Q: Which surface does this nanobody cover on its target, an LpdD-like chaperone-like domain-containing protein from Clostridia?

Target: MGGIKNMTEQWTPKTLHLEIPLSFSSLHLQLQFVGEDLSVLVYGGEHAHIGCTVLSIPRPSLTDSQKTSCTSSVLNVTGHKDEIICRYLSEVITCKYNRTTVCSGGFHCDNLNSEQIQEIVDAVKTSCIDLFKEKGE

Starting nanobody: QVQLVETGGGLVQPGGSLRLSCTASGFNADEYIRTWYRQAPGKQRELVAVISATGRILNYTDSVRGRFTISRDNTKNMVYLQMNSLKPEDTAVYYCNVLFEDSWGQGTQVTVSS

Predicted structure:
């Protein structure tokens, strides 16, 4: 039994739902704020699934103590491309906002070709600049 | 340290329109996403609309899609919510916010009633 909720308390995590367009489909991001931490679910394609889960924890950068780096733990369920997406999202948010972040999910369509896979990866990277103020890095 | 001020609410008849405005001050340039939420009496606060820094990425909750339009003017650090075809179910206090802010302003009341 969870805690008691009422309309004046902020027990439920704030949630944002975003859509990243692709030429052949869409990626969906669900961001849930858990206090200062963030849980991100990524999904899309013909079948929703969890192909990877990445937990990223912020730490000071070894090369510039005024910048944030991260340490990630990765749990893979399926193929490599889901790790690329989940790791990038988790690490970008962690490094940018100095917050513990977990990203889970993936994108699944049967018969993806290599150009579609690259489009998905590029769309995630480009969208992070627009969503999380990636300074072109 | 972000101050968010919502304006533009009011009493309107069903089918009417209102335009809400959100002004941010003390705002960190690193927070690109802007949101509108609403809270009706006795209900949880719910997302209404979200817009990215360029406006390229948008989303709306299903109950307002096609009726509400989120937009922004980055030269004025303003975000707007154009609400058309208003229904009694849209009656709520509307809040704007940013990605990583846990505190809320006072909001602006929208009341849709005949």
């Amino acid at each position: 039994m969870g805690g008691i909720k009422n309309m004046t308390e902020q027990w439920t995590p704030k949630t944002l739902h975003l859509e990243i367009p692709l030429s052949f489909s869409s990626l969906h991001l669900q961001l849930q704020f858990v206090g200062e931490d963030l849980s991100v679910l990524v999904y899309g394609g013909e079948h929703a699934h969890i192909g990877c889960t990445v937990l990223s924890i912020p730490r000071p950068s070894l090369t510039d103590s005024q910048k944030t780096s991260c340490t990630s733990s990765v749990l893979n369920v399926t193929g490599h491309k889901d790790e690329i997406i989940c790791r990038y999202l988790s690490e970008v948010i962690t490094c940018k906002y100095n917050r513990t972040t977990v990203c889970s999910g993936g994108f699944h369509c049967d018969n993806l070709n290599s150009e579609q896979i690259q489009e998905i990866v590029d769309a995630v990277k480009t969208s992070c600049i627009d969503l999380f103020k990636e300074k072109g890095e | 340290q972000v101050q968010l001020v919502e304006t533009g609410g009011g009493l309107v008849q069903p089918g009417g329109s209102l335009r809400l405005s959100c002004t941010a001050s003390g705002f960190n340039a690193d927070e690109y996403i802007r949101t509108w939420y609403r809270q009706a009496p006795g209900k949880q606060r719910e997302l209404v609309a979200v817009i990215s820094a360029t406006g390229r990425i948008l989303n709306y909750t299903d109950s307002v899609r096609g009726r509400f339009t989120i937009s922004r003017d980055n030269t004025k650090n303003m975000v707007y919510l154009q609400m058309n075809s208003l229904k009694p179910e849209d009656t709520a206090v509307y809040y704007c916010n940013v990605l990583f802010e846990d505190s809320w302003g006072q909001g602006t009341q929208v009341t849709v009633s005949s």

A: It covers a largely hydrophobic patch of strands and helices, edged by charged residues. All structures and binding effects here are computed, not measured. Numbering is sequential along each chain, without an antibody scheme.

Q: Taking that nanobody as the parent, what does I33→F/D102→S do?

A: Binder I33 rests against target L131, and D102 grazes target G35. Predicted affinity decreases sharply. No reliable pose emerges; phenylalanine may be too bulky here.

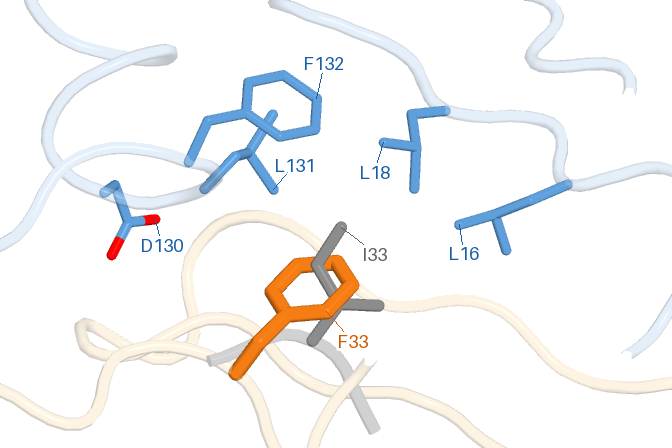
I33→F near target L16, L131 and F132, with the old side chain gray, the new one orange and target residues blue. Here and below, any dashes link polar atoms that lie close in one sampled model; a bond that most other predictions lack is treated as absent in the text.

Q: And E31→D/I57→L/F100→S?

A: E31 brushes target Y97, I57 contacts target L18, S127 and L131, and F100 lies against target F33, L38, Y97 and R99. The variant is less likely to bind, by the model. Its placement is uncertain, but serine probably cannot replace the ring's packing.

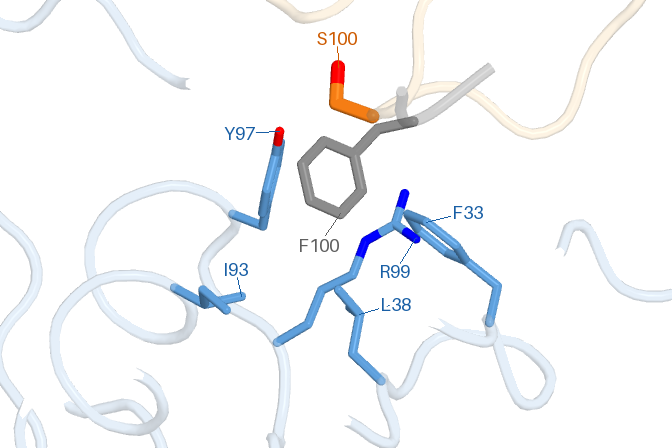
F100→S among target F33, L38, Y97 and R99.

Q: What about I33→S/F100→H?

A: Both original side chains make nonpolar contacts, around target L131 and F33 respectively. The pair is predicted to destabilize the complex greatly. No dependable pose results; polar replacements plausibly suit these greasy surfaces poorly.

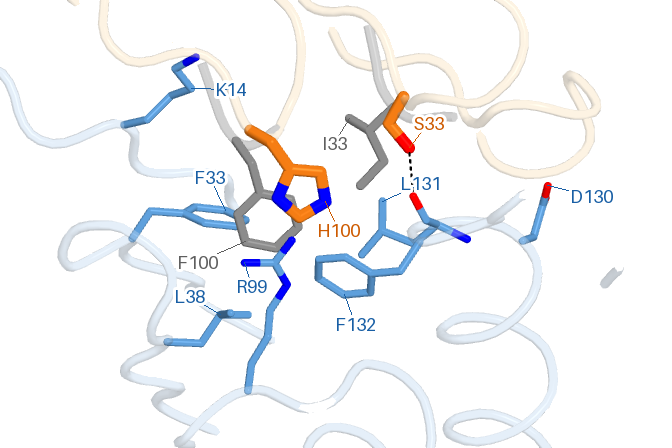
I33→S/F100→H with target F33, L38 and L131.

Q: How does V50→R/F100→L fare?

A: V50 touches target L18, while F100 meets the target's F33 and Y97 rings. Predicted affinity decreases steeply. Without a trustworthy structure, either a buried charge or lost aromatic packing could be responsible.

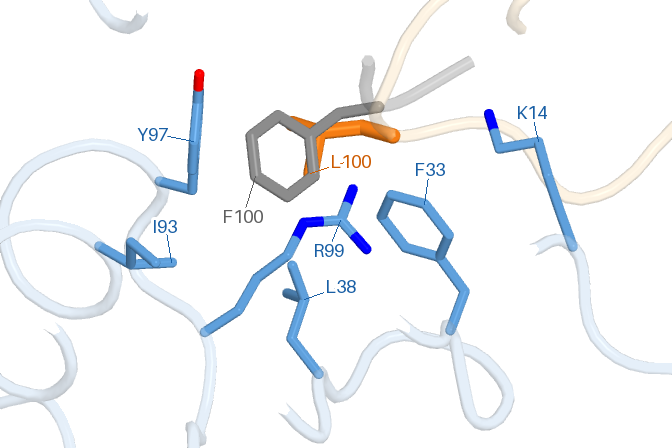
F100→L beside target F33, L38 and Y97.

Q: And I33→H/I57→M?

A: Both isoleucines lean on target L131. By the model, this variant is far less likely to bind. Its contacts cannot be assigned, though histidine may be too polar for that leucine.

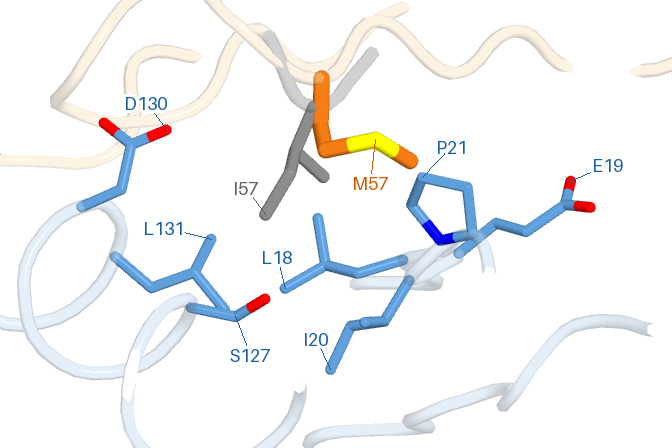
I57→M, laid onto the parent's pose, near target L18, S127 and L131.

Q: What happens with T54→S/I57→L?

A: T54 packs against and hydrogen-bonds to target D130; I57 spans target L18, S127 and L131. Predicted affinity increases, and this becomes the parent. S54 keeps the hydrogen bonds, and L57 rests on target S127. The pose shifts, letting binder R34 bond to the backbone of target L131 and K133, which may explain the gain.

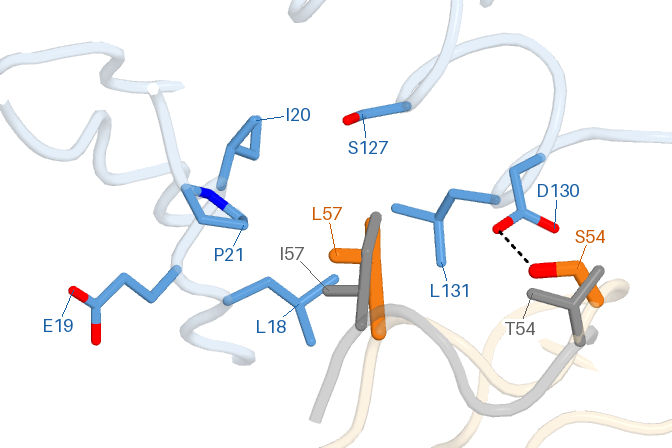
T54→S/I57→L with target L18, S127, D130 and L131.

Q: What of I33→L/D102→L?

A: Neither position holds a steady contact in this parent. The substitutions are predicted to destabilize the complex severely. L33 reaches target L131 and L102 skims target E36 and R99, but binder R34 loses its hydrogen bonds and E101 its salt bridge to target K14, perhaps outweighing the added packing.

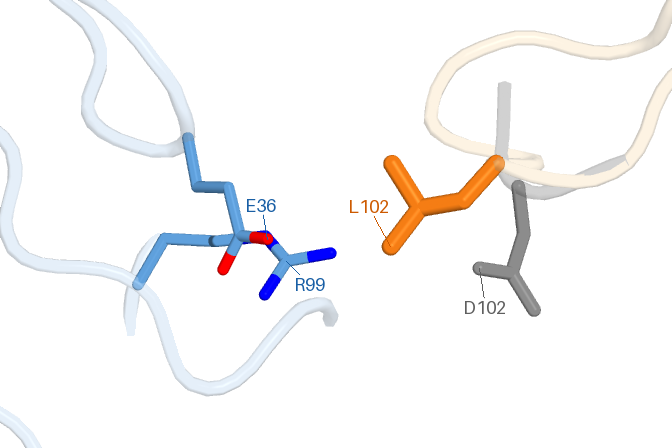
D102→L beside target E36 and R99.

Q: And A29→S/Y32→G?

A: Neither CDR1 residue touches the target consistently. Predicted affinity decreases. In a shifted pose, G32 grazes target D130 and L131, and binder I33 gains a backbone bond to the latter, while binder R34 and L99 lose hydrogen bonds. These mixed changes offer no clear explanation.

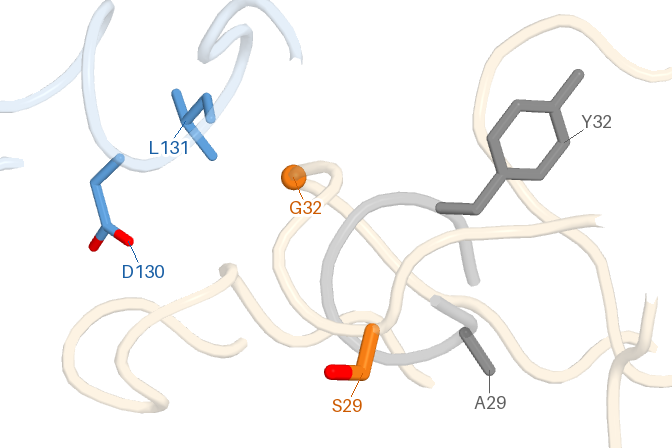
A29→S/Y32→G near target D130 and L131, with the old binder laid onto the new pose.

Q: How about Y32→G/L99→F/D102→L?

A: Only L99 is engaged, touching target F33 and F132 and bonding through its backbone to target K14. The variant is less likely to bind, by the model. F99 adds target L16, L31 and Y97, and L102 meets target G35 and E36. However, the pose moves and binder R34 and A53 lose hydrogen bonds, possibly offsetting that packing.

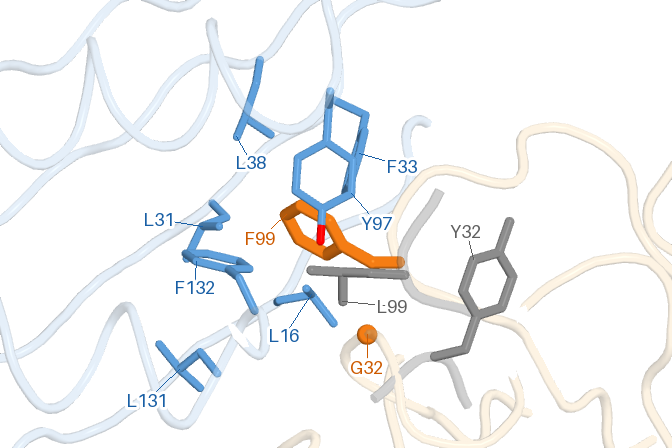
Y32→G/L99→F with target L16, L31, F33 and L131.

Q: And A53→N/N59→T/L99→E?

A: A53 hydrogen-bonds to target D130, N59 bonds to the backbone of target H17, and L99 sits against target F33 and F132. Predicted affinity decreases greatly, leaving no credible pose. Placing glutamate's charge among aromatic rings is one likely cost.

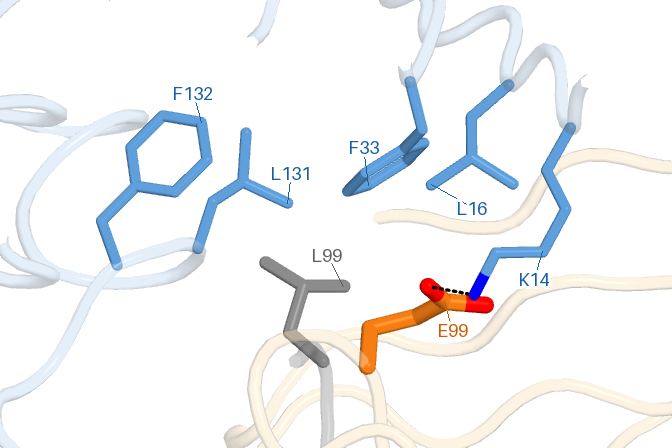
L99→E among target K14, L16, F33 and F132.

Q: What does Y32→G/L99→F do?

A: Y32 has no lasting contact, and L99 lies on target F33 and F132. The pair is predicted to stabilize the complex and is carried forward. F99 spreads across target K14, T15, L16, L31 and F33, probably covering the strands better than leucine. Binder I33 now packs against target L16 and L131, and Y37 bonds to target T15's backbone. The earlier triple differs only by D102→L, so that substitution is unfavorable in this setting.

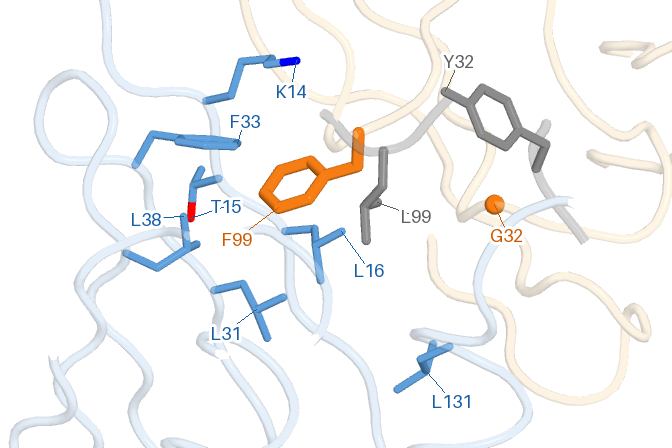
Y32→G/L99→F with target K14, T15, L16, L31 and F33.

Q: What about S54→T/L57→P/E101→D?

A: S54 hydrogen-bonds to target D130, L57 touches target L131, and E101's backbone bonds to target K14. Predicted affinity decreases. T54 and D101 keep their partners, but P57 loses contact and the pose shifts, suggesting proline fits poorly.

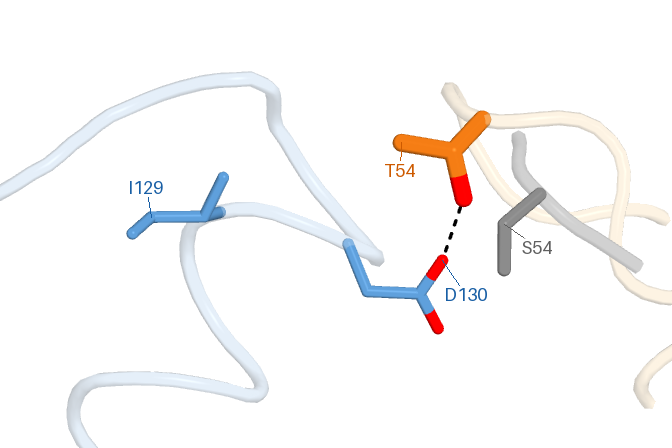
S54→T beside target I129 and D130.

Q: And N28→D/L57→P?

A: N28 has no regular partner; L57 leans on target L131. By the model, the variant is less likely to bind. Neither new residue engages steadily, and binder Y37 loses target K14 and T15. Proline is again a suspect, though never tested alone.

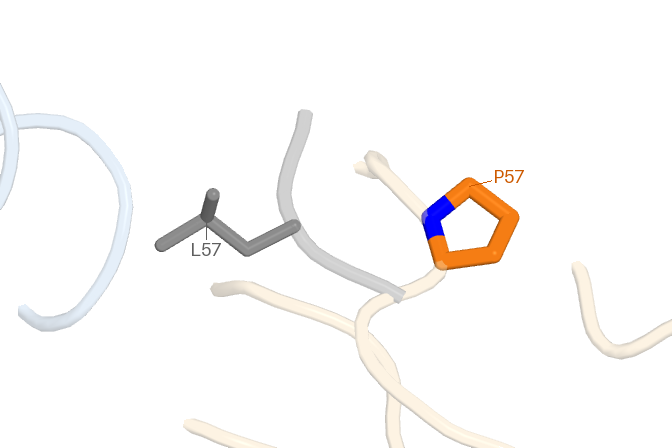
L57→P, with the old binder laid onto the new pose and no target residue close enough to draw.

Q: How does F99→L/E101→D fare?

A: F99 covers the target strands around L16 and F33, and both residues bond to target K14 through their backbones. Predicted affinity decreases sharply. Those bonds survive, but L99 contacts target F33, Y97 and F132, abandoning T15, L16 and L31. Losing the ring's reach is the likelier cause.

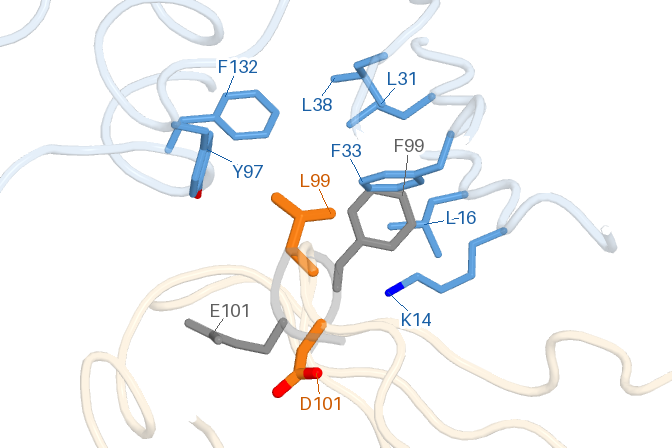
F99→L/E101→D with target K14, L16, L31 and F33.

Q: And N28→T/E31→Y/D102→L?

A: E31 rests on target E134; the others lack steady contacts. This variant is more likely to bind, by the model, and becomes the parent. T28 brushes target K135, Y31 lies along target K133 and K135, and L102 meets target F33, E36 and R99. Binder Y31 and G32 pair backbone to backbone with target K133, as I33 does with target L131. Tyrosine against the lysines' hydrocarbon stems may encourage that pairing, although no substitution is isolated.

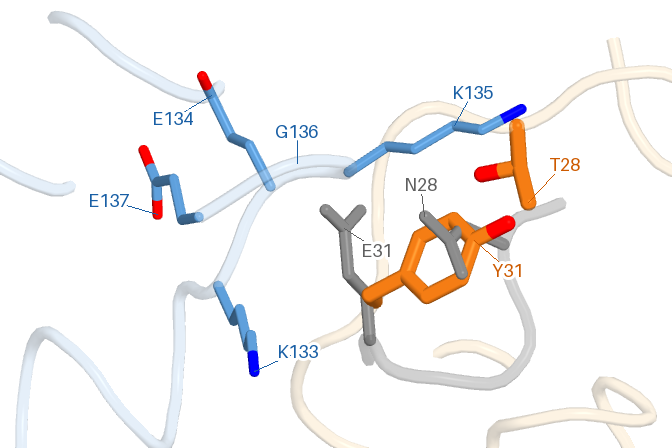
N28→T/E31→Y beside target K133, E134 and K135.

Q: What happens with Y31→K/L58→F?

A: Y31 contacts target K133 and K135, while L58 skims target L18. The pair is predicted to destabilize the complex strongly. F58 remains peripheral, but K31 disengages and CDR1's backbone bonds to target L131 and K133 disappear, perhaps through repulsion between lysines.

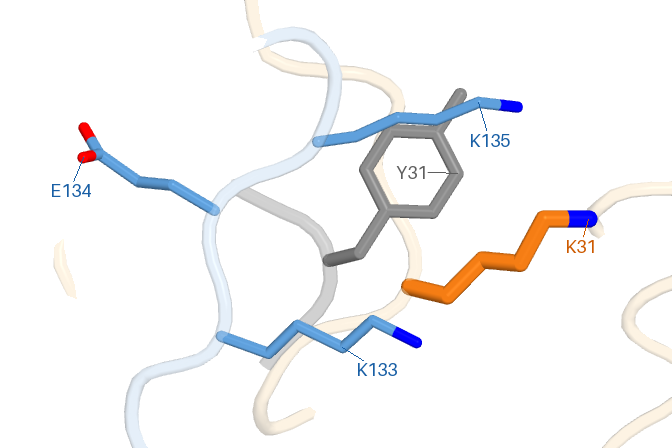
Y31→K near target K133, E134 and K135.

Q: And S54→Q/N59→S?

A: S54's hydroxyl bonds to target D130, and N59 to target H17's backbone. Predicted affinity decreases greatly. S59 keeps its bond and touches target L18, whereas Q54 loses the side-chain bond, and binder residues 31–33 lose their backbone pairing. A short hydroxyl side chain probably suits the aspartate better.

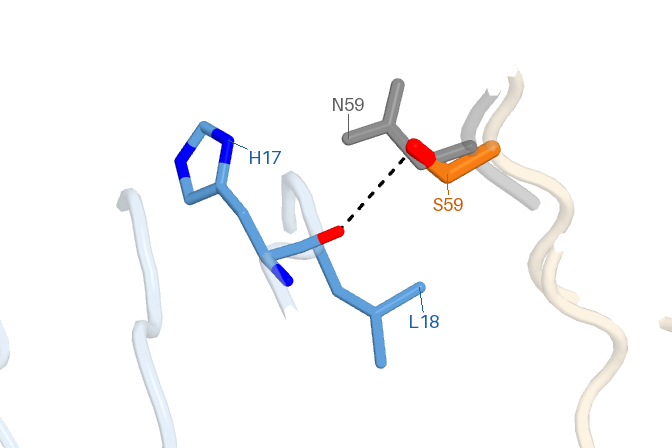
N59→S beside target H17 and L18.

Q: What about Y31→D/L57→D/L102→F?

A: Y31 lies along target K133 and K135, L57 on target S127 and L131, and L102 on target F33, E36 and R99. The variant is far less likely to bind, by the model. F102 touches target F33, G35 and E36, but neither aspartate holds a contact, and CDR1 loses backbone bonds. Short, charged side chains seem unable to replace the packing.

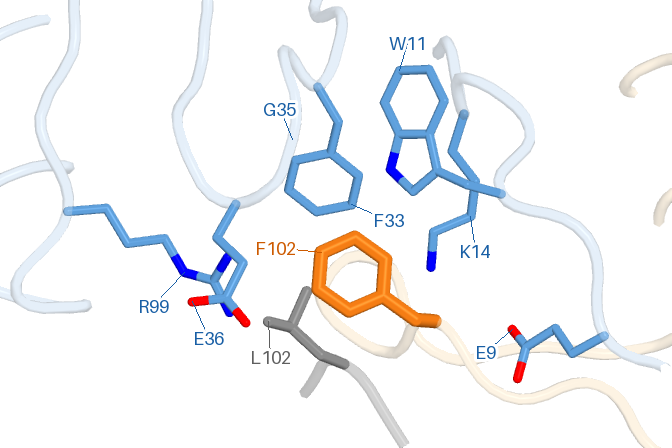
L102→F near target F33, G35, E36 and R99.

Q: Which design comes out best overall?

A: The one carrying N28→T/E31→Y/Y32→G/T54→S/I57→L/L99→F/D102→L, whose predicted affinity increases greatly over the start, with a confidently modelled interface.

Its sequence: QVQLVETGGGLVQPGGSLRLSCTASGFTADYGIRTWYRQAPGKQRELVAVISASGRLLNYTDSVRGRFTISRDNTKNMVYLQMNSLKPEDTAVYYCNVFFELSWGQGTQVTVSS

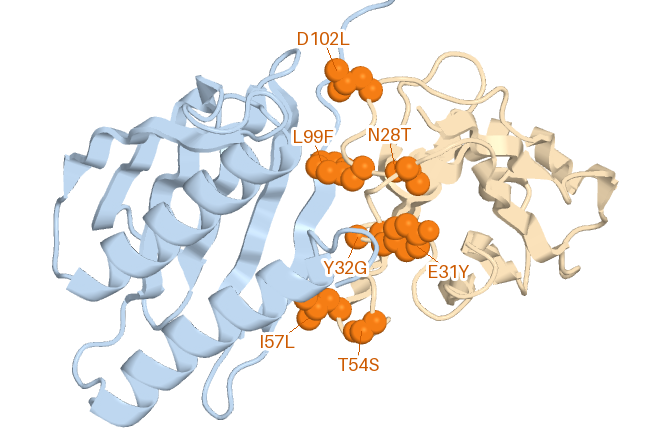
The final complex, with the target pale blue, the binder pale orange and side chains differing from the start as orange spheres.

Q: What does this target want from a binder?

A: The predictions favor aromatic CDR3 residues: F99 over target L16, L31 and F33, and F100 against target L38, I93 and Y97. In CDR1, they favor Y31, G32 and I33 pairing with the target backbone at K133 and L131, with isoleucine supplying hydrophobic packing. In CDR2, they favor a small hydroxyl residue at 54 for target D130 and leucine at 57 against target S127 and L131. The value of binder L102 appears to depend on context.

Because substitutions come in groups, individual preferences remain inferences. Still, the predictions argue against replacing binder I33 or F100, shrinking binder F99, putting proline at 57, or placing charges at binder positions 31, 50, 57 and 99.